Target, an ABC transporter family protein from Pseudonocardiaceae (possibly a single domain): MSLRLPTDSITVLLGPSVPRRRLMNRLDDATGRCGSGHDAAVVRLRAREADPVGDRLAAVAAARGGDTAMVLVDRLTDGLDAHDRGTVLAALRDLATGGVAVLVDDIDPVAALAVADRALRVDRNGEVAWEELLYLAS

Starting design, a 63-residue minibinder: MSAKALLKKLYEEASPDYSEQQKLWFMLHFADRELEQAEDPKEKKIIEEAIAEIEKQLEELKQ

Backbone model:
């Protein structure tokens, strides 16, 4: 499968758990496959539930470097309350620059979508599609 | 706990400010987390039923 994530963008991953996990792990194995023919760094950000918010923010800041092509944000906000989750997710905006693609799998996908540019849905068979977001006017 | 009771619990845990689509995506990811952590086959089946209903409702919103 050849998946091309938009650069300078934050994409949120939606769908069932097993296919989402498989996709996140598979992109790590693909090591910077951006279609350029050059290997580029893939950075994975993950947290344990007990990790302090400050450590998670430091990890986000540290991912801004070098020749990074893709950042995989792999359940980085587990264990955080809504305020701290929003803070960590907002910090991801600084990563989506300079040709970098950011993919987010979060326990609260709505909080992640608030900072994202688009969503990618994976189905039970592992097939992916861009998810059309519905706007419900009030 | 039944699948209907689980769906109600998840719906009530979603922010009241979420749209219906947003509530369903929230419910799906939390139900997936619950399924990942469950060890009892009866509990897993209940959660799987709830997930199927959430996915059905998400598909209905596209129509």
């Amino acid at each position: 499968m050849s998946l091309r994530l938009p650069t300078d963008s934050i994409t949120v991953l939606l769908g069932p758990s097993v296919p989402r996990r498989r996709l996140m792990n598979r992109l790590d194995d693909a090591t910077g496959r951006c279609g350029s023919g050059h290997d580029a760094a893939v950075v994975r950000l993950r947290a344990r539930e007990a990790d302090p918010v400050g450590d998670r923010l430091a990890a986000v800041a540290a991912a801004r470097g070098g020749d990074t092509a893709m950042v995989l944000v792999d359940r980085l906000t587990d264990g955080l309350d809504a305020h701290d989750r929003g803070t960590v997710l907002a910090a991801l905006r600084d990563l989506a620059t300079g040709g970098v693609a950011v993919l987010v799998d979060d326990i609260d996908p709505v909080a992640a979508l608030a900072v994202a540019d688009r969503a990618l849905r994976v189905d039970r068979n592992g097939e992916v599609a861009w998810e059309e977001l519905l706007y419900l006017a009030s | 706990m039944s699948a209907k009771a689980l769906l109600k619990k998840l719906y009530e845990e979603a922010s009241p400010d979420y749209s219906e689509q947003q509530k369903l995506w929230f419910m799906l990811h939390f139900a997936d987390r619950e399924l990942e952590q469950a060890e009892d086959p009866k509990e897993k089946k209940i959660i799987e039923e709830a997930i199927a209903e959430i996915e059905k409702q998400l598909e209905e919103l596209k129509q």

The site combined a largely nonpolar patch on the target (L14, I107, P109, V110) with charged residues such as R20, R75 and D108. The starting binder met it mainly through helix 2 and the loop residue Y18. All structures and binding outcomes here were predicted by a model, and none was measured in an assay.

The first mutant combined Y18->L, E20->L and R33->S. Y18 had hydrogen-bonded to target D108, E20 had no lasting contact, and R33 had formed salt bridges with target E49 and D78. This binder was predicted to stick less well than the starting design. It had no reliable pose, perhaps because two polar anchors went at once.

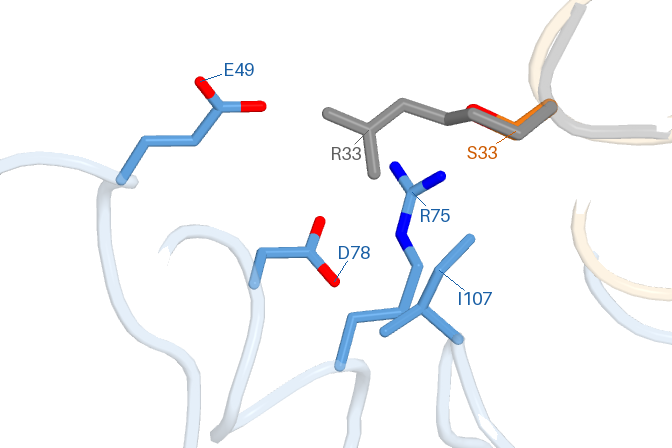
R33->S overlaid on the earlier pose near target E49, R75, D78 and I107, with the old side chain gray, the new one orange and target residues blue, as in all close-ups. Throughout, dashed lines are the polar contacts of just the one model drawn; the text goes by what most predictions agree on, which may be fewer bonds.

H29->Y replaced a helix 2 histidine that lay against target R20 and P109 and hydrogen-bonded to the D106 backbone. Of the two, the starting design was the better predicted binder. The model could not place the mutant with confidence, and the larger ring may not have fitted.

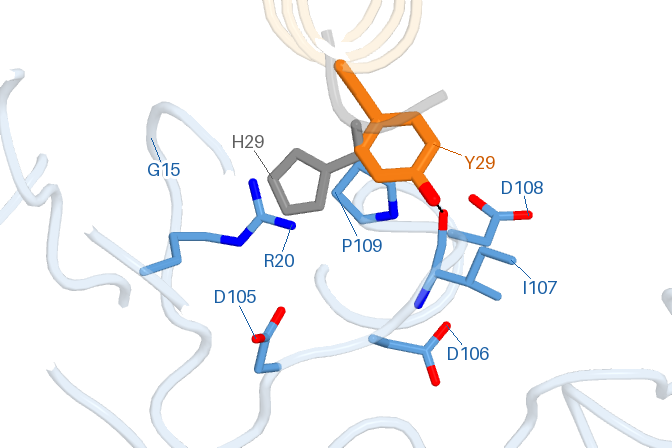
H29->Y with target R20, D106 and P109.

F30->M, D32->N and K62->L came together. F30 had rested on target I107, while D32 and K62 had paired with target R20 and E131. Predicted affinity went down. No dependable pose emerged, possibly because neither salt bridge could form.

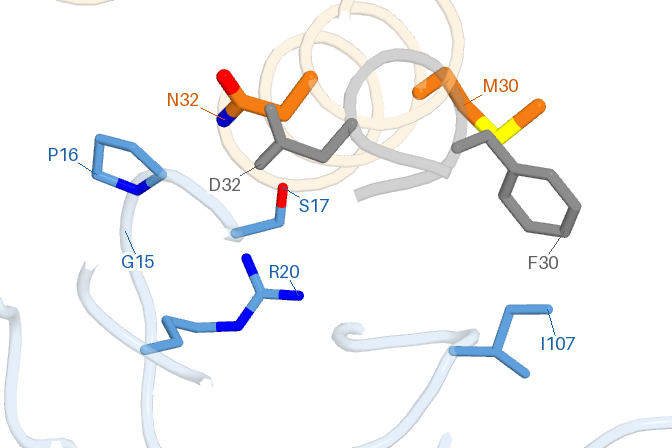
D32->N and F30->M with target S17, R20 and I107.

A52->E changed a helix 3 residue with no stable target contact. This binder was predicted to stick far better than the starting design and became the best design so far. E52 made no stable contact either, so the contacts did not explain the gain.

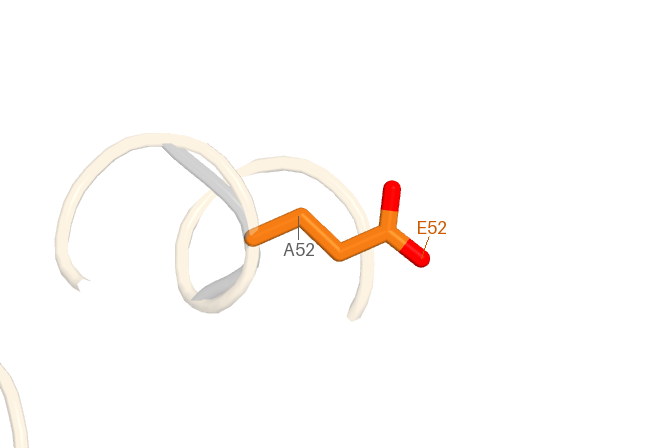
A52->E, with the old binder overlaid on the new pose and no target residue close enough to draw.

The next mutant carried Q22->M, R33->W and E55->V. Q22 had touched target V110, R33 had paired with target E49 and D78, and E55 with target R124. Of the two, the best design so far was by far the better predicted binder. The mutant docked differently, with M22 and V55 off the target and W33 grazing target R121. Losing the charge pairs may have unseated it.

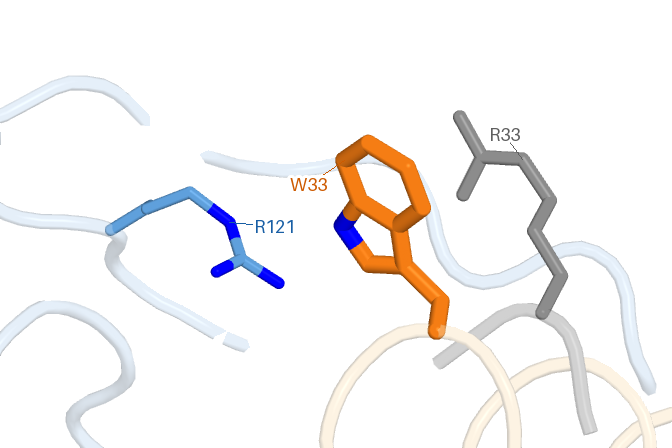
R33->W with target R121, the old binder overlaid on the new pose.

E12->K and R33->D reversed two charges, one out of contact on helix 1 and one paired with target E49 and D78. Predicted affinity fell sharply, and the pose was uncertain. In the existing orientation, those target acids would probably have repelled an aspartate.

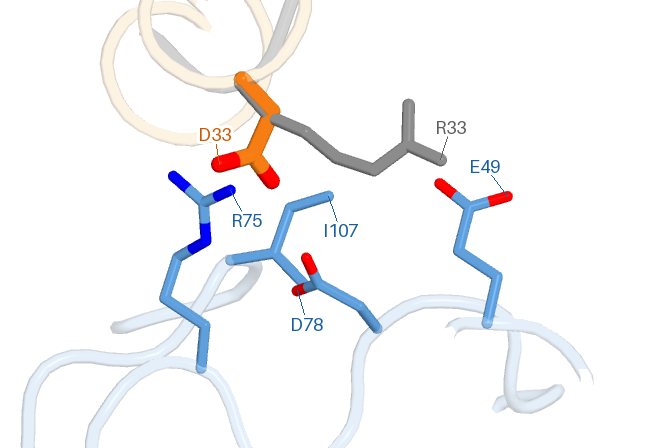
R33->D overlaid on the earlier pose near target E49, R75, D78 and I107.

F30->K replaced the ring resting on target I107. The mutant was predicted to stick better and became the best design so far. K30 still lay against I107, as lysine's hydrocarbon stem allows, and R33 lost its salt bridge to target E49. Neither observation clearly accounted for the gain.

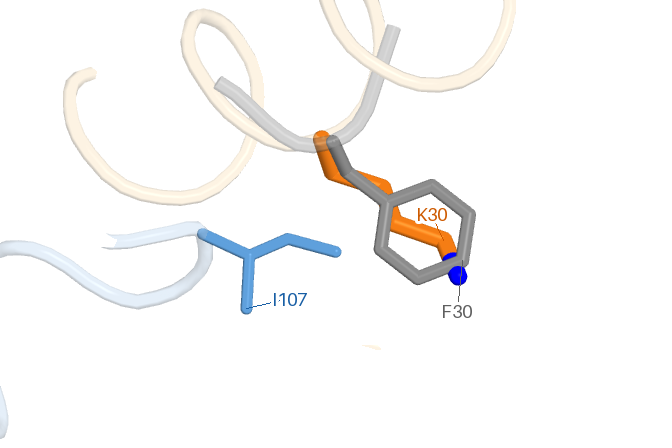
F30->K with target I107.

E12->K, K30->F and A38->T followed. Of these positions, only K30 had touched the target, at I107. The best design so far was much the better predicted binder of the two. F30 kept that contact and R33 regained target E49, but L28, H29 and R33 lost packing on target G15, L14 and R75, respectively. Undoing the previous mutation probably contributed.

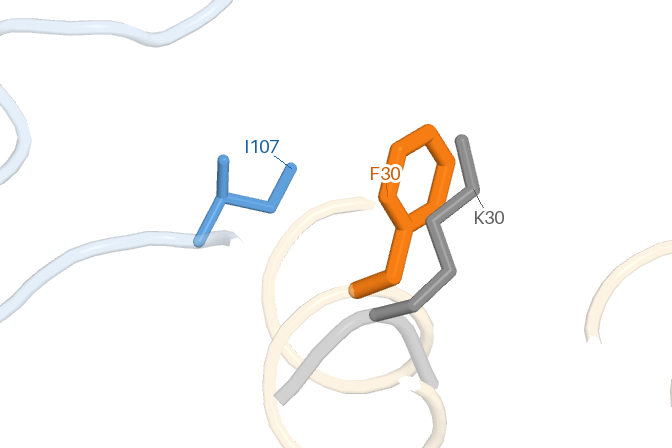
K30->F with target I107.

L28->Y came with L58->F and E59->N on helix 3. L28 had touched target G15, L58 had no stable contact, and E59 had brushed target R121. Predicted affinity dropped. Y28 reached both target G15 and P16, while F58 and N59 stayed out of contact, leaving no evident cause.

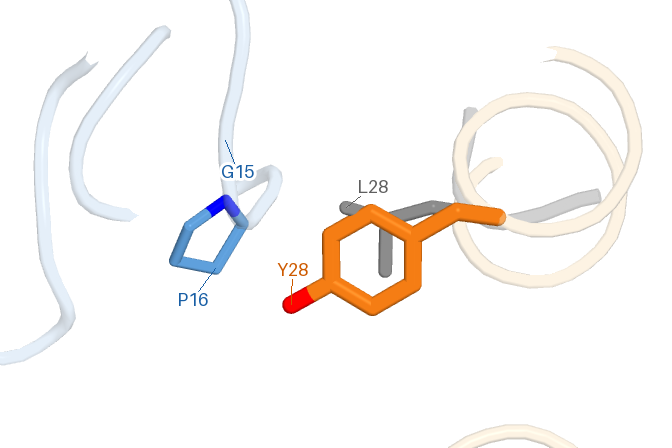
L28->Y with target G15 and P16.

Q21->Y, H29->S and R33->D all lay on helix 2. Q21 had touched target Y135, H29 had sat among target L14, R20, I107 and P109, and R33 had paired with target D78 while close to the like-charged R75. This binder was predicted to stick better and became the best design so far.

The pose shifted. Y21 had no stable contact, S29 hydrogen-bonded to the target I107 backbone, and D33 formed salt bridges with target R21 and R75. W25 gained packing on target P109, V110 and L113. The smaller serine may have let the helix settle where an aspartate suited the arginines, which would explain why R33->D had fared differently beside H29. No mutation was tested separately, however.

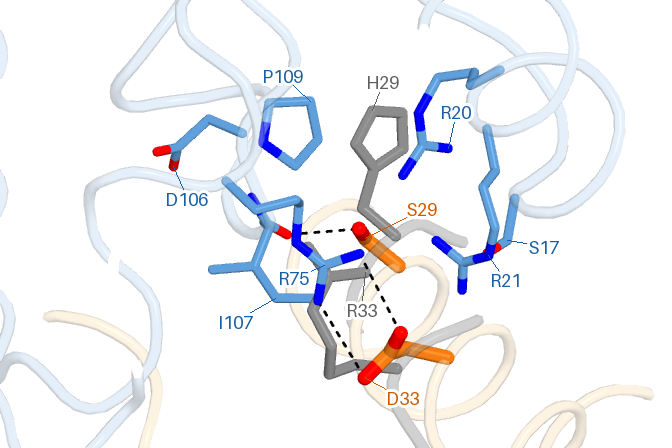
H29->S and R33->D with target R21, R75, I107 and P109.

K30->F was then tried alone, replacing the lysine on target I107. Of the two, the best design so far was the better predicted binder. F30 touched target I107 and D108, while D32 lost its packing on target S17. The extra ring contact evidently did not bring a net benefit here.

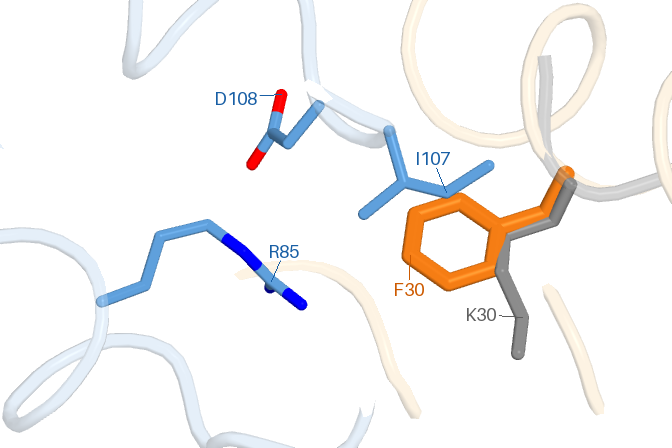
K30->F with target R85, I107 and D108.

Y18->W, D32->A and D33->V altered residues that had bonded to target D108, the S17 backbone, and R21 and R75, respectively. Predicted affinity went down steeply, and no trustworthy pose remained. Alanine and valine side chains cannot make such polar bonds, which was a likely factor.

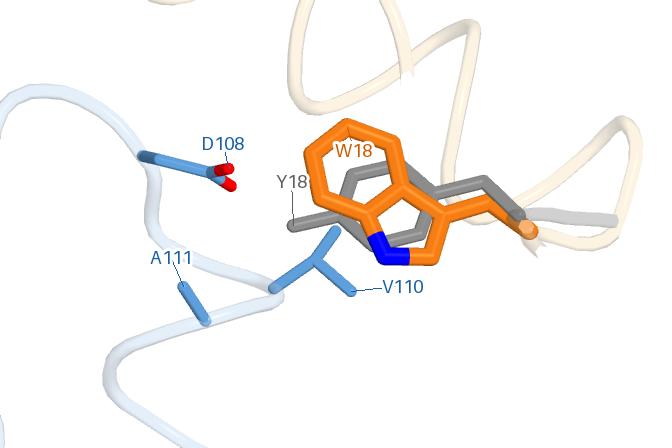
Y18->W overlaid on the earlier pose near target D108, V110 and A111.

The next mutant had F26->L, D32->F and E36->A. F26 had lain against target D108, D32 and E36 had hydrogen-bonded to target S17, and E36 had also paired with target R21. It was predicted to stick less well than the best design so far. In a different pose, L26 met target P109, F32 met target G15 and P16, and A36 met nothing consistently. The new packing apparently did not make up for the lost bonds.

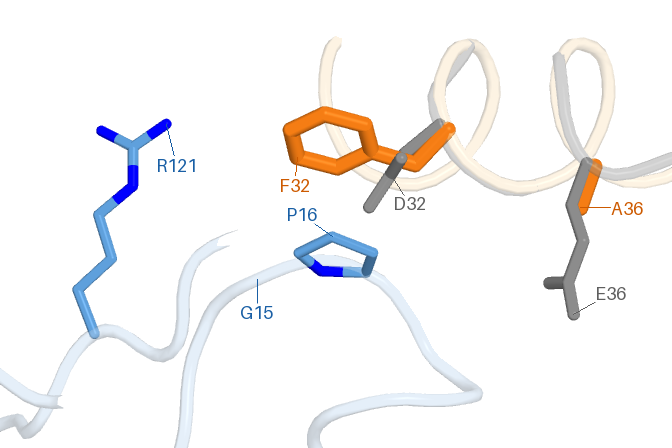
D32->F and E36->A with target G15, P16 and R121, the old binder overlaid on the new pose.

Y18->H, K30->L and D32->S changed the binder's contacts with target D108 and V110, with I107, and with S17, respectively. The best design so far was the better predicted binder by a wide margin. The mutant could not be placed reliably, perhaps because the shorter side chains at 18 and 32 fell short of their partners.

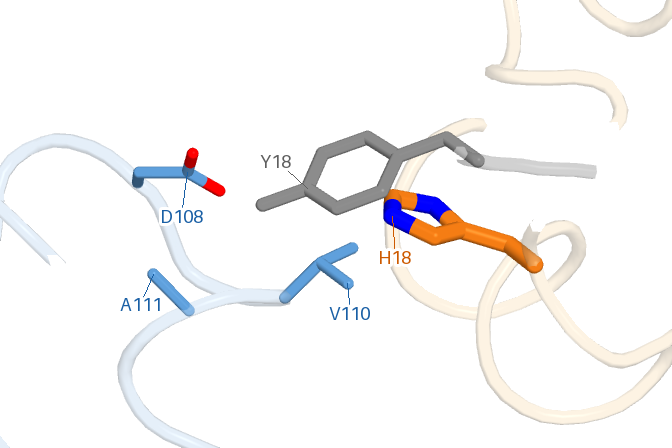
Y18->H with target D108, V110 and A111.

E12->K was tested alone, at a position still clear of the target. Predicted affinity held about steady, and the mutation was not kept. K12 made no stable contact, though D32 lost its packing on target S17. This suggested that the accompanying mutations had caused the earlier losses involving E12->K.

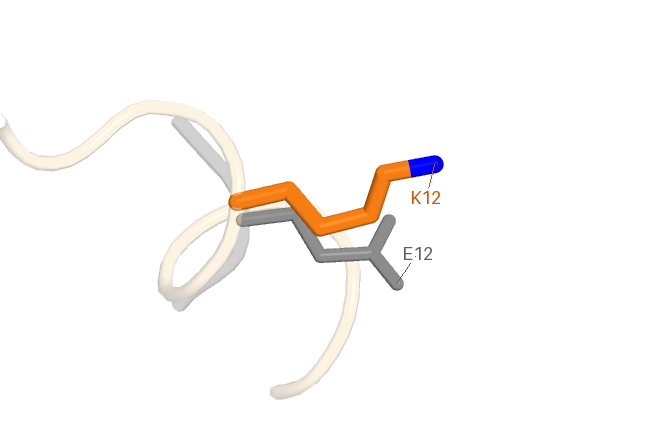
E12->K, with no target residue close enough to draw.

Y18->M, W25->E and D32->E came next. Y18 and D32 had hydrogen-bonded to target D108 and S17, and W25 had covered target L14, P109, V110 and L113. This binder was predicted to stick far less well and had no convincing pose. A charge on that nonpolar patch was plausibly costly, though the other mutations may have shared the blame.

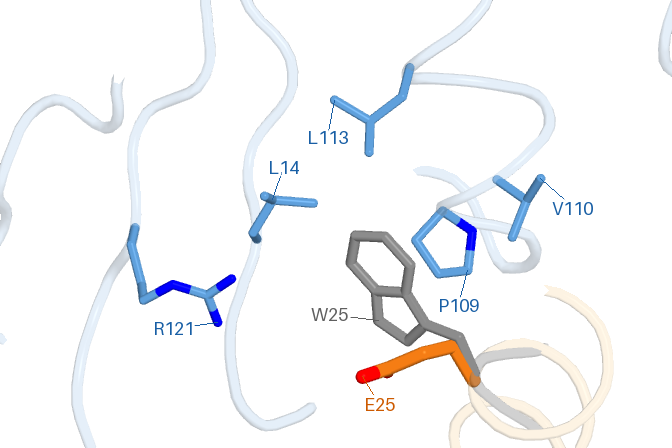
W25->E overlaid on the earlier pose near target L14, P109, V110 and L113.

Y18->G removed the side chain that bonded to target D108 and lay on V110. Of the two, the best design so far was the better predicted binder. G18 only skimmed V110 and the pose shifted. Y21 found target E131 and L136, but W25 lost target V110 and L113, and F26 lost D108. The tyrosine thus seemed to hold its neighbours in place.

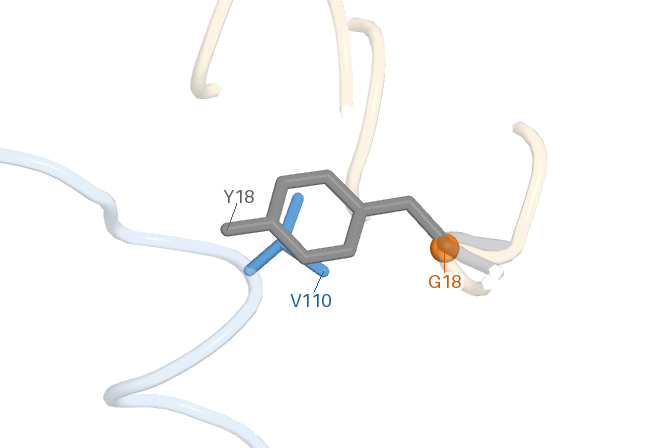
Y18->G with target V110, the old binder overlaid on the new pose.

K30->F was paired with E36->S. K30 had touched target I107, and E36 had engaged target S17, V18 and R21. Predicted affinity went up, making this the best design so far. F30 lay on target I107 and D108, S36 only brushed its old partners, and D33 gained a hydrogen bond to target S17. Since K30->F alone had lost ground, E36->S made the difference on this background, perhaps by leaving S17 free for D33.

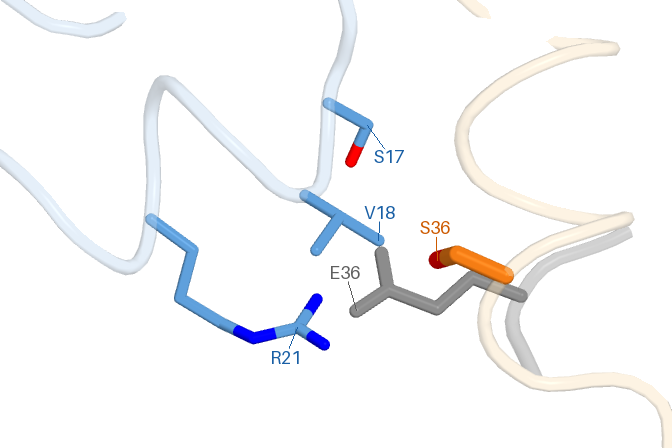
E36->S with target S17, V18 and R21.

F30->W enlarged the ring lying on target I107 and D108. This binder was predicted to stick less well than the best design so far. W30 kept only the I107 contact, suggesting that the bulkier ring fitted less closely.

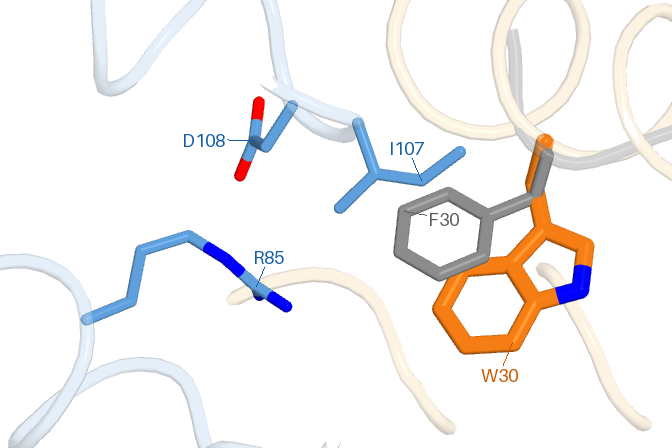
F30->W with target R85, I107 and D108.

The best design overall carried Q21->Y, H29->S, R33->D, E36->S and A52->E, with position 30 back at phenylalanine. It was predicted to bind far better than the start, with a confidently modelled interface.

Its sequence: MSAKALLKKLYEEASPDYSEYQKLWFMLSFADDELSQAEDPKEKKIIEEAIEEIEKQLEELKQ

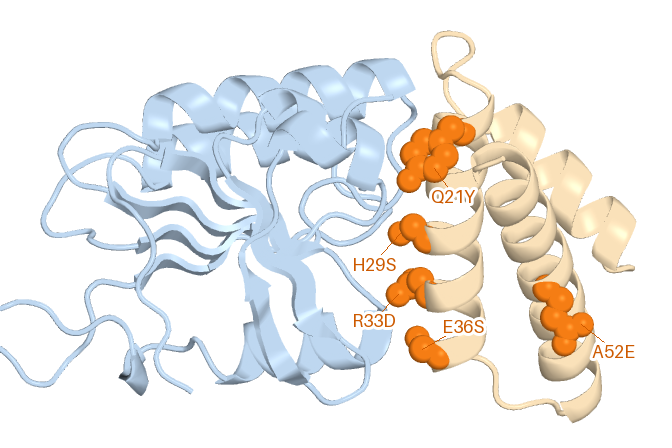
The whole final complex, with the target pale blue, the binder pale orange and side chains that differ from the start as orange spheres.

The predictions favored a binder with an aromatic core edged by polar bonds. Y18 supplied a ring for target V110 and hydrogen bonds to D108 and the A111 backbone. W25 covered target L14, P109, V110 and L113, with Q22 on V110 and F26 on D108 alongside. A small polar residue at 29 reached the target I107 backbone, D32 held the target S17 backbone, and D33 engaged target S17 and R75. The case for positions 25, 32 and 33 rested on combined mutations.

Position 30 depended on context: lysine was preferred beside E36, while phenylalanine did well beside the shorter S36. E52 was strongly favored for reasons the contacts did not reveal. The predictions argued against removing the Y18 side chain, putting tyrosine at 29 or tryptophan at 30 and, less directly, against a charge at 25 or nonpolar replacements for the two aspartates.